Designing a minibinder against an OmpH family protein

The target was an OmpH family outer membrane protein from Prolixibacteraceae, and the sequence used may represent a single domain of it. The binding site was largely helical, with two loop segments contributing as well. All structures here were models, and every binding outcome was a prediction drawn from them, with nothing measured.

Target sequence: MKQKSTLLLIGLSFFISQSFAQESLKIGHINYTEIVMKMPEMDSIQRILNKEAEEIENVYNELIEEHEKNVQKYEAEQESYSEFLKNTKQKELIEAAGKIQEFRQNAAEQLEKRNMELFHPVHLKIDKAIEQIARKNHYTYIFDIISGKIVYHSENSIDLNSIVLNELSITAAQ

Starting binder, 66 residues: MTFEEQVYKAMQKARRDNDDKREAAREAKESLVELKKELLEEHGEEPPKDDYNMSMNVVESVILRN

Modelled complex:
């Protein structure tokens, strides 16, 4: 008795959902990347990320230049070294190269993390604006045309970029 | 196939989707680097550095968002 009642309720829910969805499907599309690029935070985010990347690049260049000088010094002086000293200096050069590679890897991970941290609140604002537009105007789906081929043109799909930008108080002059 | 096996396969698929996002971001950045090279070869000019850097940062953020 409990299982038969459960199956009946599931079947009724499916039938009701199909009837309503057929009349209320409304589809829109956006270019999400374009909306992000027009956000007012872009200037400050760009300055922060560019500054941090430049600081990392300067340190990396200094490490590379110092390493290249040490390699050239070894090459010029190695014939005057004992075999023990050659081996010691070769190990030092290999270890220094390894530390430079480690620095580059760690810096790349740090910049990726900073990107995610700085853009997170921007994405929250955009996602909230899209949800508000979808609820207010009864969109069932809003597709991002950049993320895949499932978002493609049609006269029936409505371009929402200007509406989303207006909700975010961003002028069309951009 | 048991219900537990179906759950396990769904969890493995979700983990692959997360790894795919980081790989997709890496591939998109590599494509922008290649585009920069092509523009230099065809037109003798690079895109403006700030526009190129902004495109890289925005594309990464969109692919990795959440």

The site took in the target's helical stretch from Tyr32 to Asn50, a second from Glu112 to Asp127, and loop residues at Asn31 and around Ile145 to Ile150. The starting binder met it mainly through helix 3, with Met54, Asn57, Val58, Glu60, Ser61, Val62, Leu64 and Arg65, while Arg22 reached over from helix 2. A script chose the substitutions, all of them in the binder. Each candidate was made from the best design so far, called the parent, and compared with it.

Candidate 1. Arg22 to Leu and Met54 to Leu were together predicted to diminish binding. In the parent, Arg22 formed a salt bridge with target Glu112, and Met54 lay against target Met42 and Gln46. Leucine cannot pair with a carboxylate, and its branched side chain is less adaptable than methionine's, so either change could have been costly. The candidate could not be placed reliably on the target, and the starting design remained the parent.

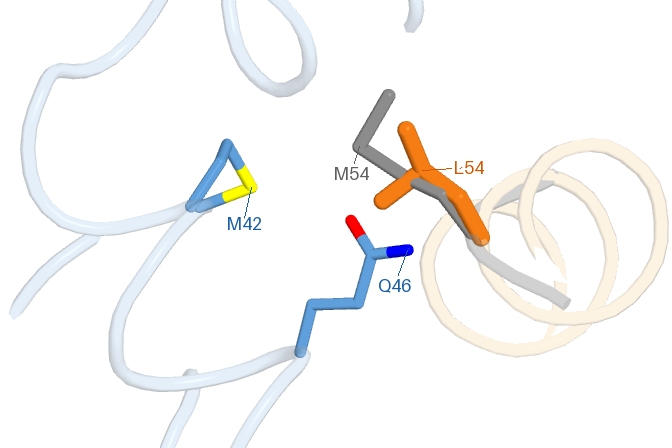
Met54 to Leu beside target Met42 and Gln46, with the old side chain in gray, the new one in orange and target residues in blue. Throughout, dashed lines are the polar contacts of just the one model drawn; the text goes by what most predictions agree on, which may be fewer bonds.

Candidate 2. With Gln12 to Lys, the design was expected to be a much stronger binder. Gln12, in helix 1, had made no lasting contact, whereas the lysine rested against target Ile146, presumably through the hydrocarbon part of its side chain. Its neighbors engaged too: binder Tyr8 now touched target Asn31 and Thr33, and binder Met11 also reached Thr33. The benefit probably came from seating helix 1 as a second binding surface alongside helix 3. This candidate became the parent.

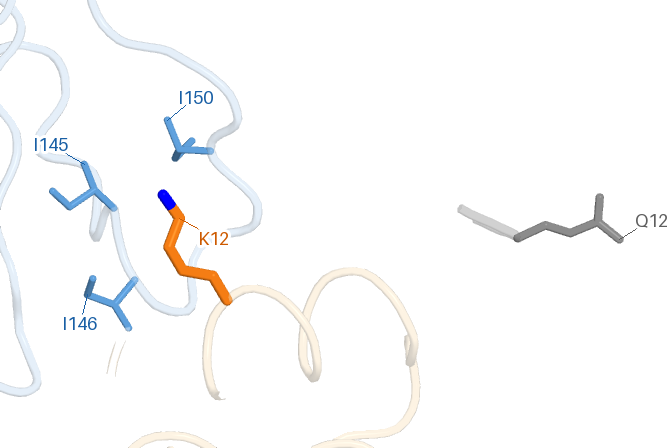
Gln12 to Lys near target Ile145, Ile146 and Ile150, with the earlier binder superimposed on the candidate's pose.

Candidate 3. Tyr8 to Leu combined with Ser55 to Leu gave a large predicted loss. Tyr8 had covered target Asn31, Thr33 and Ile146, while Ser55 in helix 3 only grazed target Met37. No dependable pose emerged for the candidate. Losing the broad aromatic ring and adding bulk at position 55 were both plausible causes, which this pair could not separate.

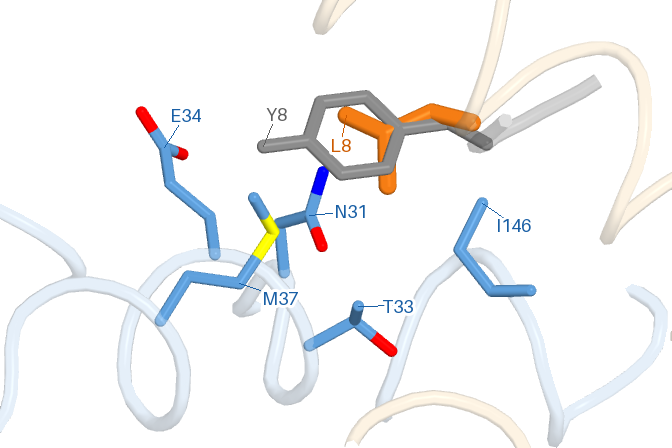
Tyr8 to Leu among target Asn31, Thr33, Glu34, Met37 and Ile146.

Candidate 4. Arg15 to Gln and Arg22 to His were predicted to boost binding. Arg15, in helix 1, had leaned on target Ser147 but put its positive charge close to target Lys149. Glutamine kept the Ser147 contact, removed that likely repulsion and formed a hydrogen bond to the backbone of target Ile146. At position 22, histidine replaced the salt bridge to target Glu112 with a hydrogen bond. Relief of the charge conflict was an attractive explanation, but neither substitution was tested alone. Both were carried forward in the new parent.

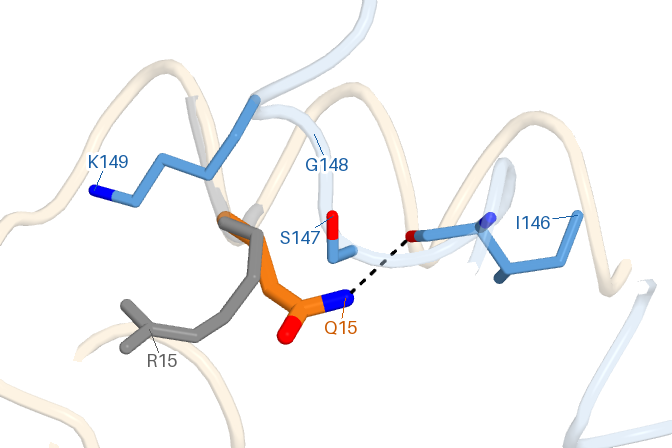
Arg15 to Gln beside the target loop of Ile146, Ser147, Gly148 and Lys149.

Candidate 5. Predicted binding was essentially unchanged by Leu32 to Ile and Arg65 to His. Binder position 32, in helix 2, had no consistent contact with the target in either form. Arg65, at the end of helix 3, had lain against target Tyr32 and His123 and hydrogen-bonded to Tyr32. Histidine still touched both rings but made its hydrogen bond to target Asp127 instead. One polar interaction apparently stood in for another, and the parent was kept.

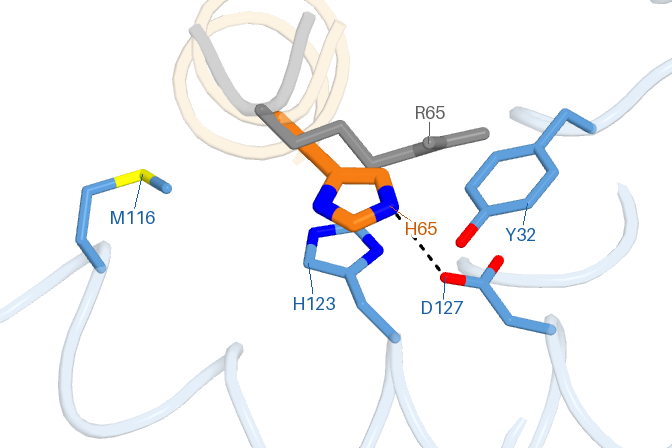
Arg65 to His with target Tyr32, Met116, His123 and Asp127.

Candidate 6. A design carrying Tyr8 to Leu and Lys37 to Glu was expected to be a weaker binder. In this parent, Tyr8 spanned target Asn31, Thr33, Glu34 and Ile146. Leucine held on to Thr33 and Ile146 but did not reach the polar Asn31 and Glu34. Binder position 37, in helix 2, stayed clear of the target with either charge, which made the smaller footprint at position 8 the likelier cause.

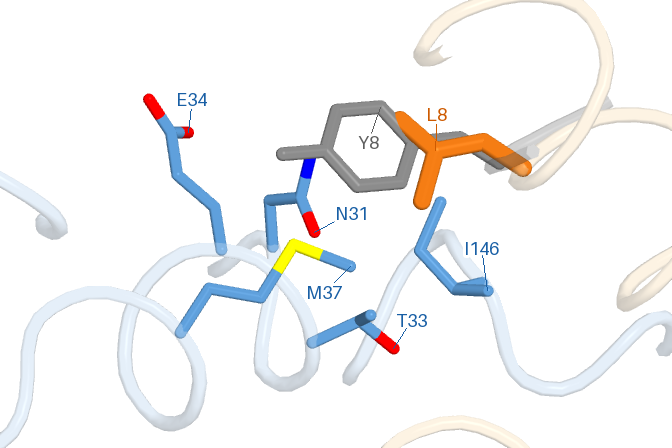
Tyr8 to Leu, shown with target Asn31, Thr33, Glu34, Met37 and Ile146.

Candidate 7. Tyr8 to Leu on its own was predicted to diminish binding sharply. Leucine again gave up target Asn31 and Glu34, and binder Gln15 lost its hydrogen bond to the backbone of target Ile146. New packing of binder His22 on target Glu112 and binder Val62 on target Thr33 did not compensate. This isolated Tyr8 as important, and suggested that its long, flat side chain both covered the surface and helped position helix 1. The contacts did not make clear why the loss exceeded that of candidate 6.

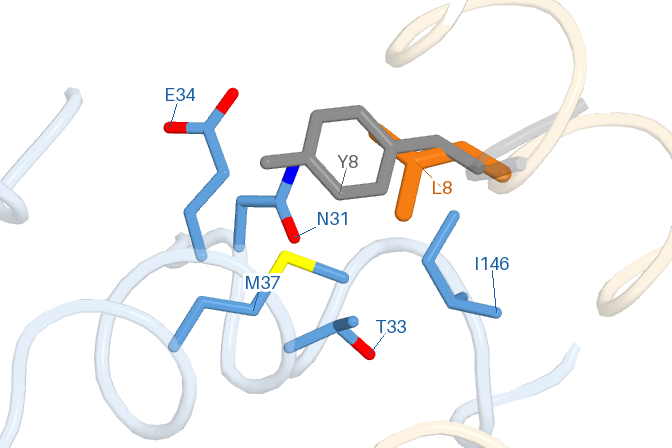
Tyr8 to Leu as a single substitution, facing target Asn31, Thr33, Glu34, Met37 and Ile146.

Candidate 8. Glu4 to Lys made no appreciable difference to predicted binding. Glu4, near the start of helix 1, had no regular partner on the target, and the lysine reached target Met37. Helix 3 already touched that methionine, and a further contact from a flexible side chain at the edge of the interface seemed to add little. The substitution was not kept.

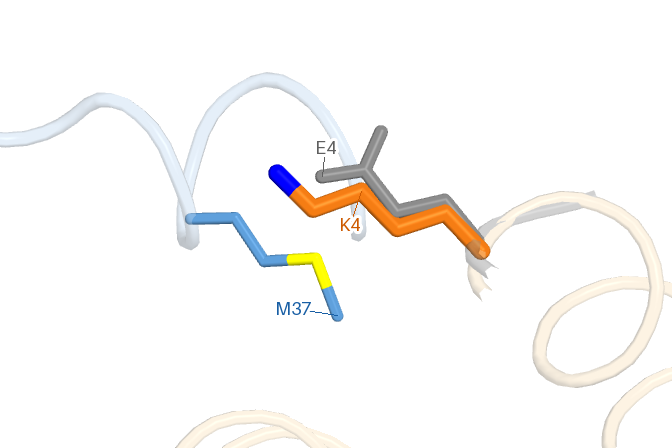
Glu4 to Lys next to target Met37.

Candidate 9. A large predicted loss followed from Tyr8 to Leu with Met11 to Gln. These residues sat one turn apart on helix 1, and both had rested on target Thr33 and Ile146. With both replaced, the model gave no trustworthy placement of the binder. Leucine at position 8 had been very costly by itself, so the result said little about glutamine at position 11.

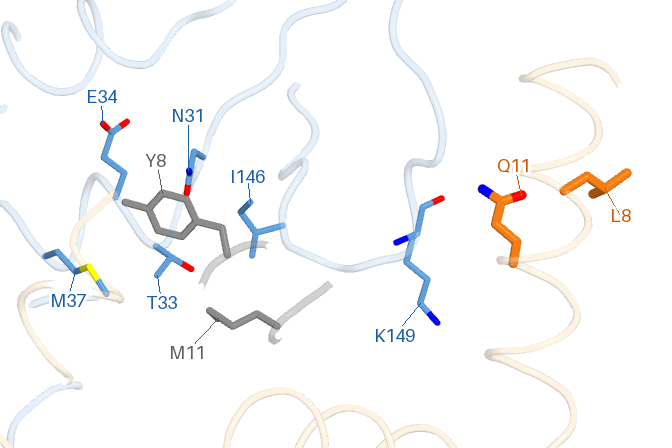
Tyr8 to Leu and Met11 to Gln near target Asn31, Thr33, Glu34 and Ile146, with the candidate superimposed on the parent's pose.

Candidate 10. Met11 to Gln with Asp51 to Glu was expected to bind about as well as the parent. Where methionine had packed against target Thr33 and Ile146, glutamine stayed on Ile146 and hydrogen-bonded to target Thr33 and Ser147. Position 51, in helix 3, remained out of contact. Binder Lys12 traded its packing on Ile146 for hydrogen bonds to the backbone of target Ile145 and Ile150, binder Tyr8 picked up target Met37, and binder Gln15 lost its backbone hydrogen bond. The exchanges appeared to balance, suggesting that this partly polar patch could accept either side chain at position 11. The parent stood.

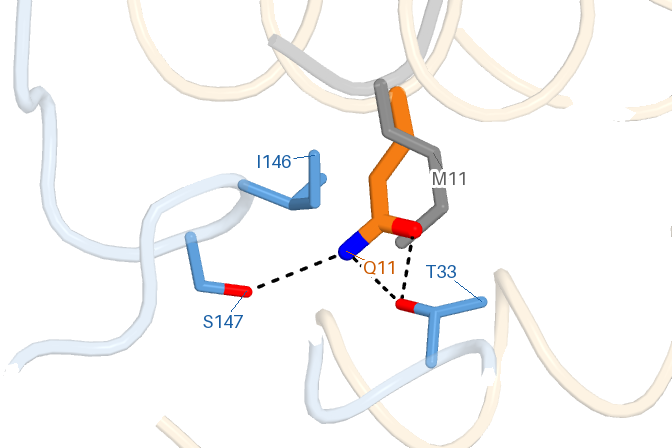
Met11 to Gln with target Thr33, Ile146 and Ser147.

Candidate 11. Glu4 to Lys paired with Lys29 to Met left predicted binding about level. Lys4 once more reached target Met37, which the glutamate had not done. Position 29, in helix 2, had no stable contact as lysine or as methionine. The result agreed with candidate 8, and neither substitution was adopted.

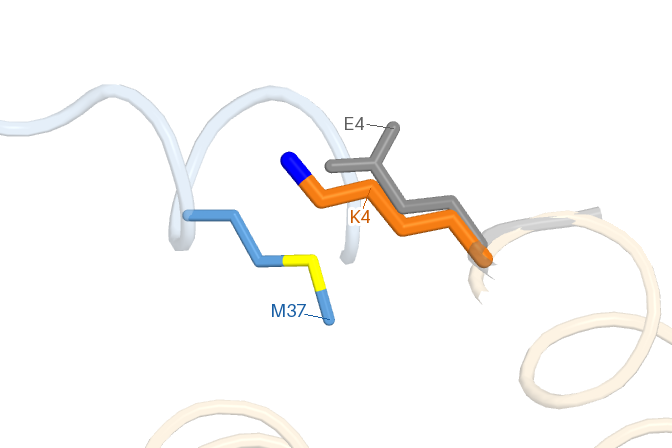
Glu4 to Lys and the nearby target Met37.

Candidate 12. Val62 to His was expected to make a much weaker binder. The valine, in helix 3, had sat against target Tyr32. Histidine kept that contact and added a hydrogen bond to target Asp144, while binder Lys12 gained a contact with target Gly148. However, binder Ser61 lost its hydrogen bond to target His123, and binder Met54 came away from target Met42. The larger, polar ring probably shifted helix 3, disturbing contacts as far as two turns away.

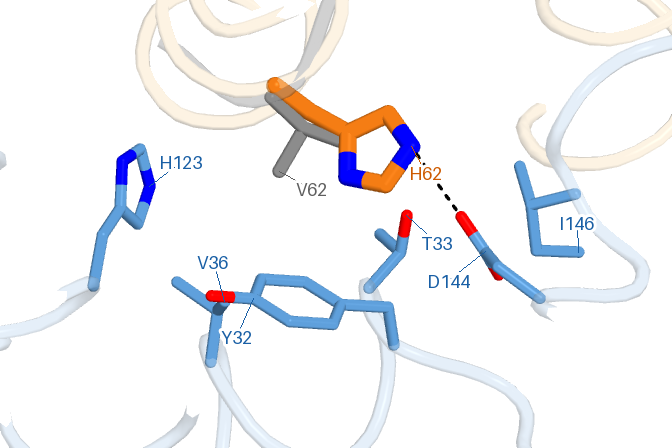
Val62 to His among target Tyr32, Thr33, Val36, His123, Asp144 and Ile146.

Candidate 13. Tyr8 to Leu together with Arg65 to His produced a predicted loss. Leucine retained only target Thr33 and Ile146 from the tyrosine's footprint, and the hydrogen bond from binder Gln15 to the target backbone disappeared again. His65 stayed against target Tyr32 and His123, switching its hydrogen bond from Tyr32 to target Asp127. Since that switch had appeared harmless in candidate 5, position 8 was the probable source of the loss.

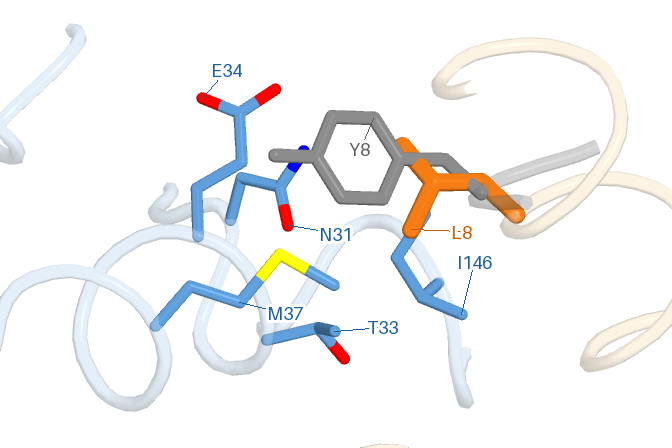
Tyr8 to Leu against target Asn31, Thr33, Glu34, Met37 and Ile146.

Candidate 14. Gln15 to Tyr and Arg65 to Lys brought neither a predicted gain nor a predicted loss. Tyrosine lay across target Ile146 and Ser147, offering packing in place of the glutamine's backbone hydrogen bond, and like glutamine it brought no positive charge toward target Lys149. Lys65 remained on target Tyr32 and His123 and exchanged the hydrogen bond to Tyr32 for a salt bridge with target Asp127. Binder His22 lost its hydrogen bond to target Glu112. These trades seemed to cancel, and the parent was retained.

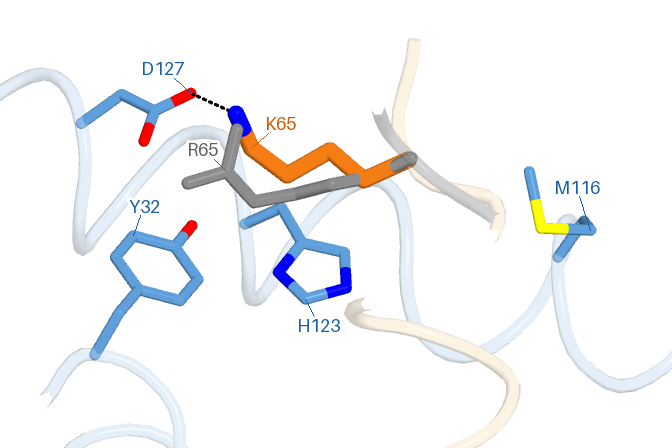
Arg65 to Lys with target Tyr32, Met116, His123 and Asp127.

Candidate 15. Val62 to Gln was predicted to diminish binding. Glutamine kept the valine's contact with target Tyr32, extended to target Thr33 and hydrogen-bonded to target His123, but binder Ser61 lost its own hydrogen bond to that histidine. Both polar replacements at position 62 had thus made a new hydrogen bond while costing Ser61 its partner. A compact, nonpolar side chain appeared to fit better here.

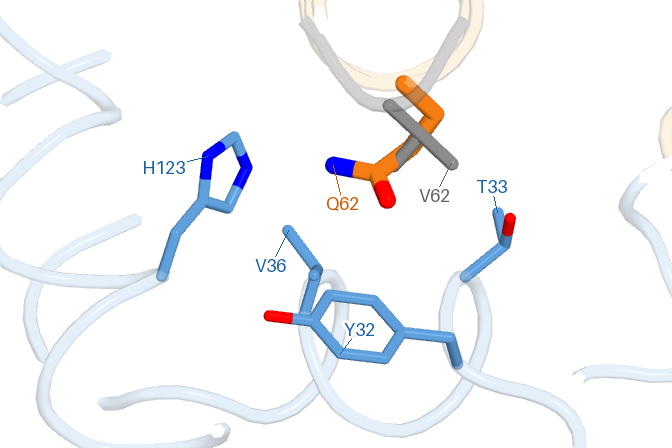
Val62 to Gln beside target Tyr32, Thr33, Val36 and His123.

Candidate 16. With Tyr8 to Ala and Met54 to Arg, the design was expected to be a weaker binder. Alanine only brushed target Ile146 and left the rest of the tyrosine's patch behind. Arginine kept the methionine's contact with target Met42 and added packing on target Met37, a salt bridge with target Asp43 and a backbone hydrogen bond involving target Gln46. Binder Val58 and Val62 also met target Thr33. These additions may have offset part of the cost of removing Tyr8, but Arg54 was never tested alone.

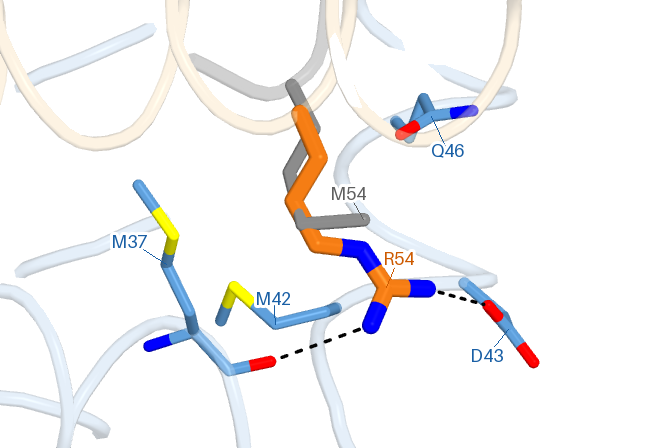
Met54 to Arg with target Met37, Met42, Asp43 and Gln46.

Candidate 17. Glu60 to Asp and Leu64 to Glu led to a large predicted loss. In helix 3, Glu60 had lain against target Glu112 and Asn115 despite sharing a negative charge with the former, and Leu64 had covered target Glu112 and Met116. The candidate had no well-defined pose. Aspartate kept the charge on a shorter side chain, while Glu64 would have put another acid beside Glu112 and removed nonpolar cover from Met116. Repulsion and lost packing were likely causes, though the share of each substitution was unknown.

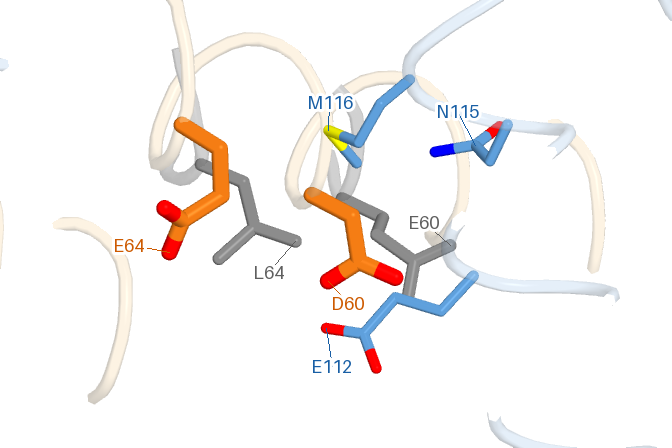
Glu60 to Asp and Leu64 to Glu opposite target Glu112, Asn115 and Met116.

Candidate 18. His43 to Asn was predicted to leave binding much as it was. Neither side chain at this helix 2 position made a sustained contact with the target, which fitted the lack of effect. The parent was unchanged.

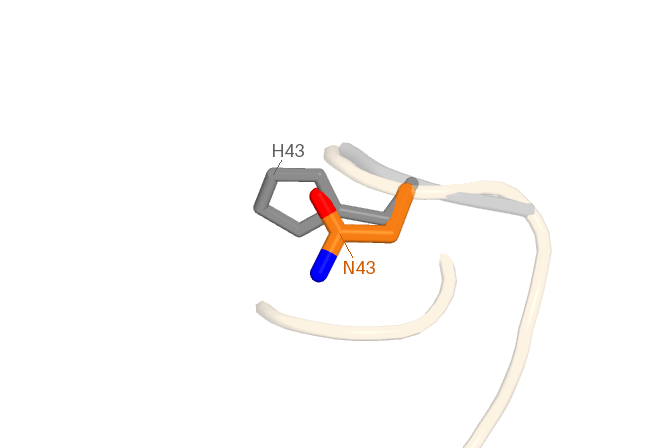
His43 to Asn, with no target residue near enough to be drawn.

Candidate 19. Val58 to Ala with Leu64 to Phe was predicted to diminish binding greatly. Val58 had nestled among target Val36, Met37 and Phe119, a hydrophobic cluster under helix 3, and Leu64 had rested on target Glu112 and Met116. The model could not settle on a convincing pose for the candidate. Alanine may have left a gap in the cluster, phenylalanine may have been too bulky for its place, or both.

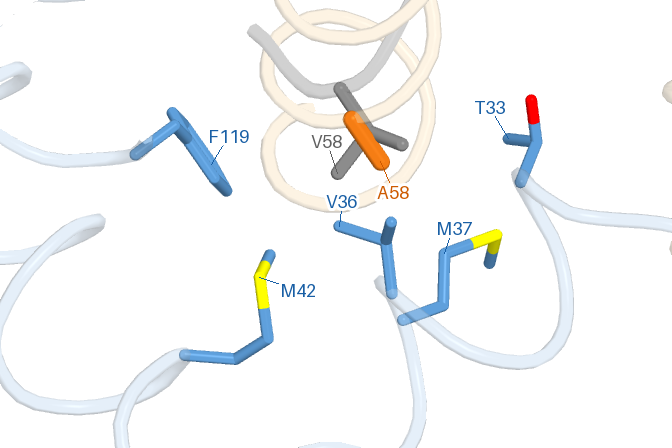
Val58 to Ala among target Thr33, Val36, Met37, Met42 and Phe119.

The best design overall was candidate 4, which differed from the start by Gln12 to Lys, Arg15 to Gln and Arg22 to His. It was expected to be a much stronger binder than the starting design, and its interface was modeled with confidence.

Final sequence: MTFEEQVYKAMKKAQRDNDDKHEAAREAKESLVELKKELLEEHGEEPPKDDYNMSMNVVESVILRN

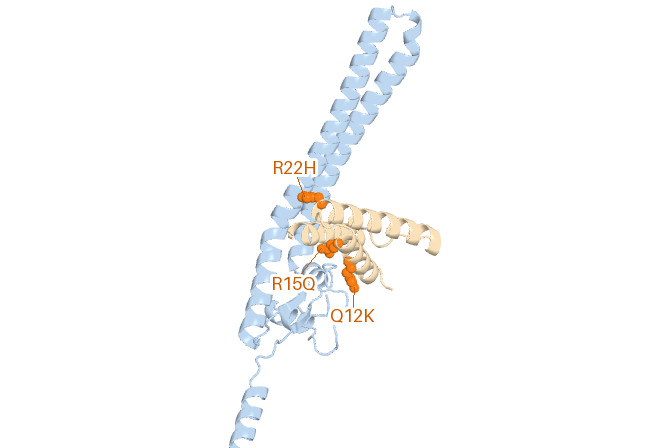
The whole final complex, with the target in pale blue, the binder in pale orange and the side chains that differ from the start as orange spheres.

The predictions favored a binder that engaged this target with both helix 1 and helix 3. On helix 1, the best-supported choices were tyrosine at position 8, spanning target Asn31, Thr33, Glu34 and Ile146, and lysine at position 12, against the Ile146 loop. Position 11 accepted methionine or glutamine. Position 15 appeared to suit an uncharged side chain, glutamine or tyrosine, near target Lys149. From helix 2, the best design offered His22 as a polar partner for target Glu112.

On helix 3, the favored design kept compact nonpolar residues at Val58, in the target's Val36, Met37 and Phe119 cluster, and at Val62, against target Tyr32. Met54 and Leu64 covered target Met42 and Met116 respectively, Asn57 lay on target Leu49 and Phe119, and Ser61 hydrogen-bonded to target His123. Of these, only Val62 was tested in isolation. Position 65 tolerated arginine, histidine or lysine, each able to lie on target Tyr32 and His123 and make a polar bond.

The predictions argued most clearly against shrinking Tyr8 or putting a larger polar residue at position 62. Paired substitutions also cautioned against added negative charge near target Glu112 and against resizing Val58 and Leu64 together. Changes at the fringe or away from the interface brought no predicted gain, and new hydrogen bonds did not help when they came at the expense of established contacts.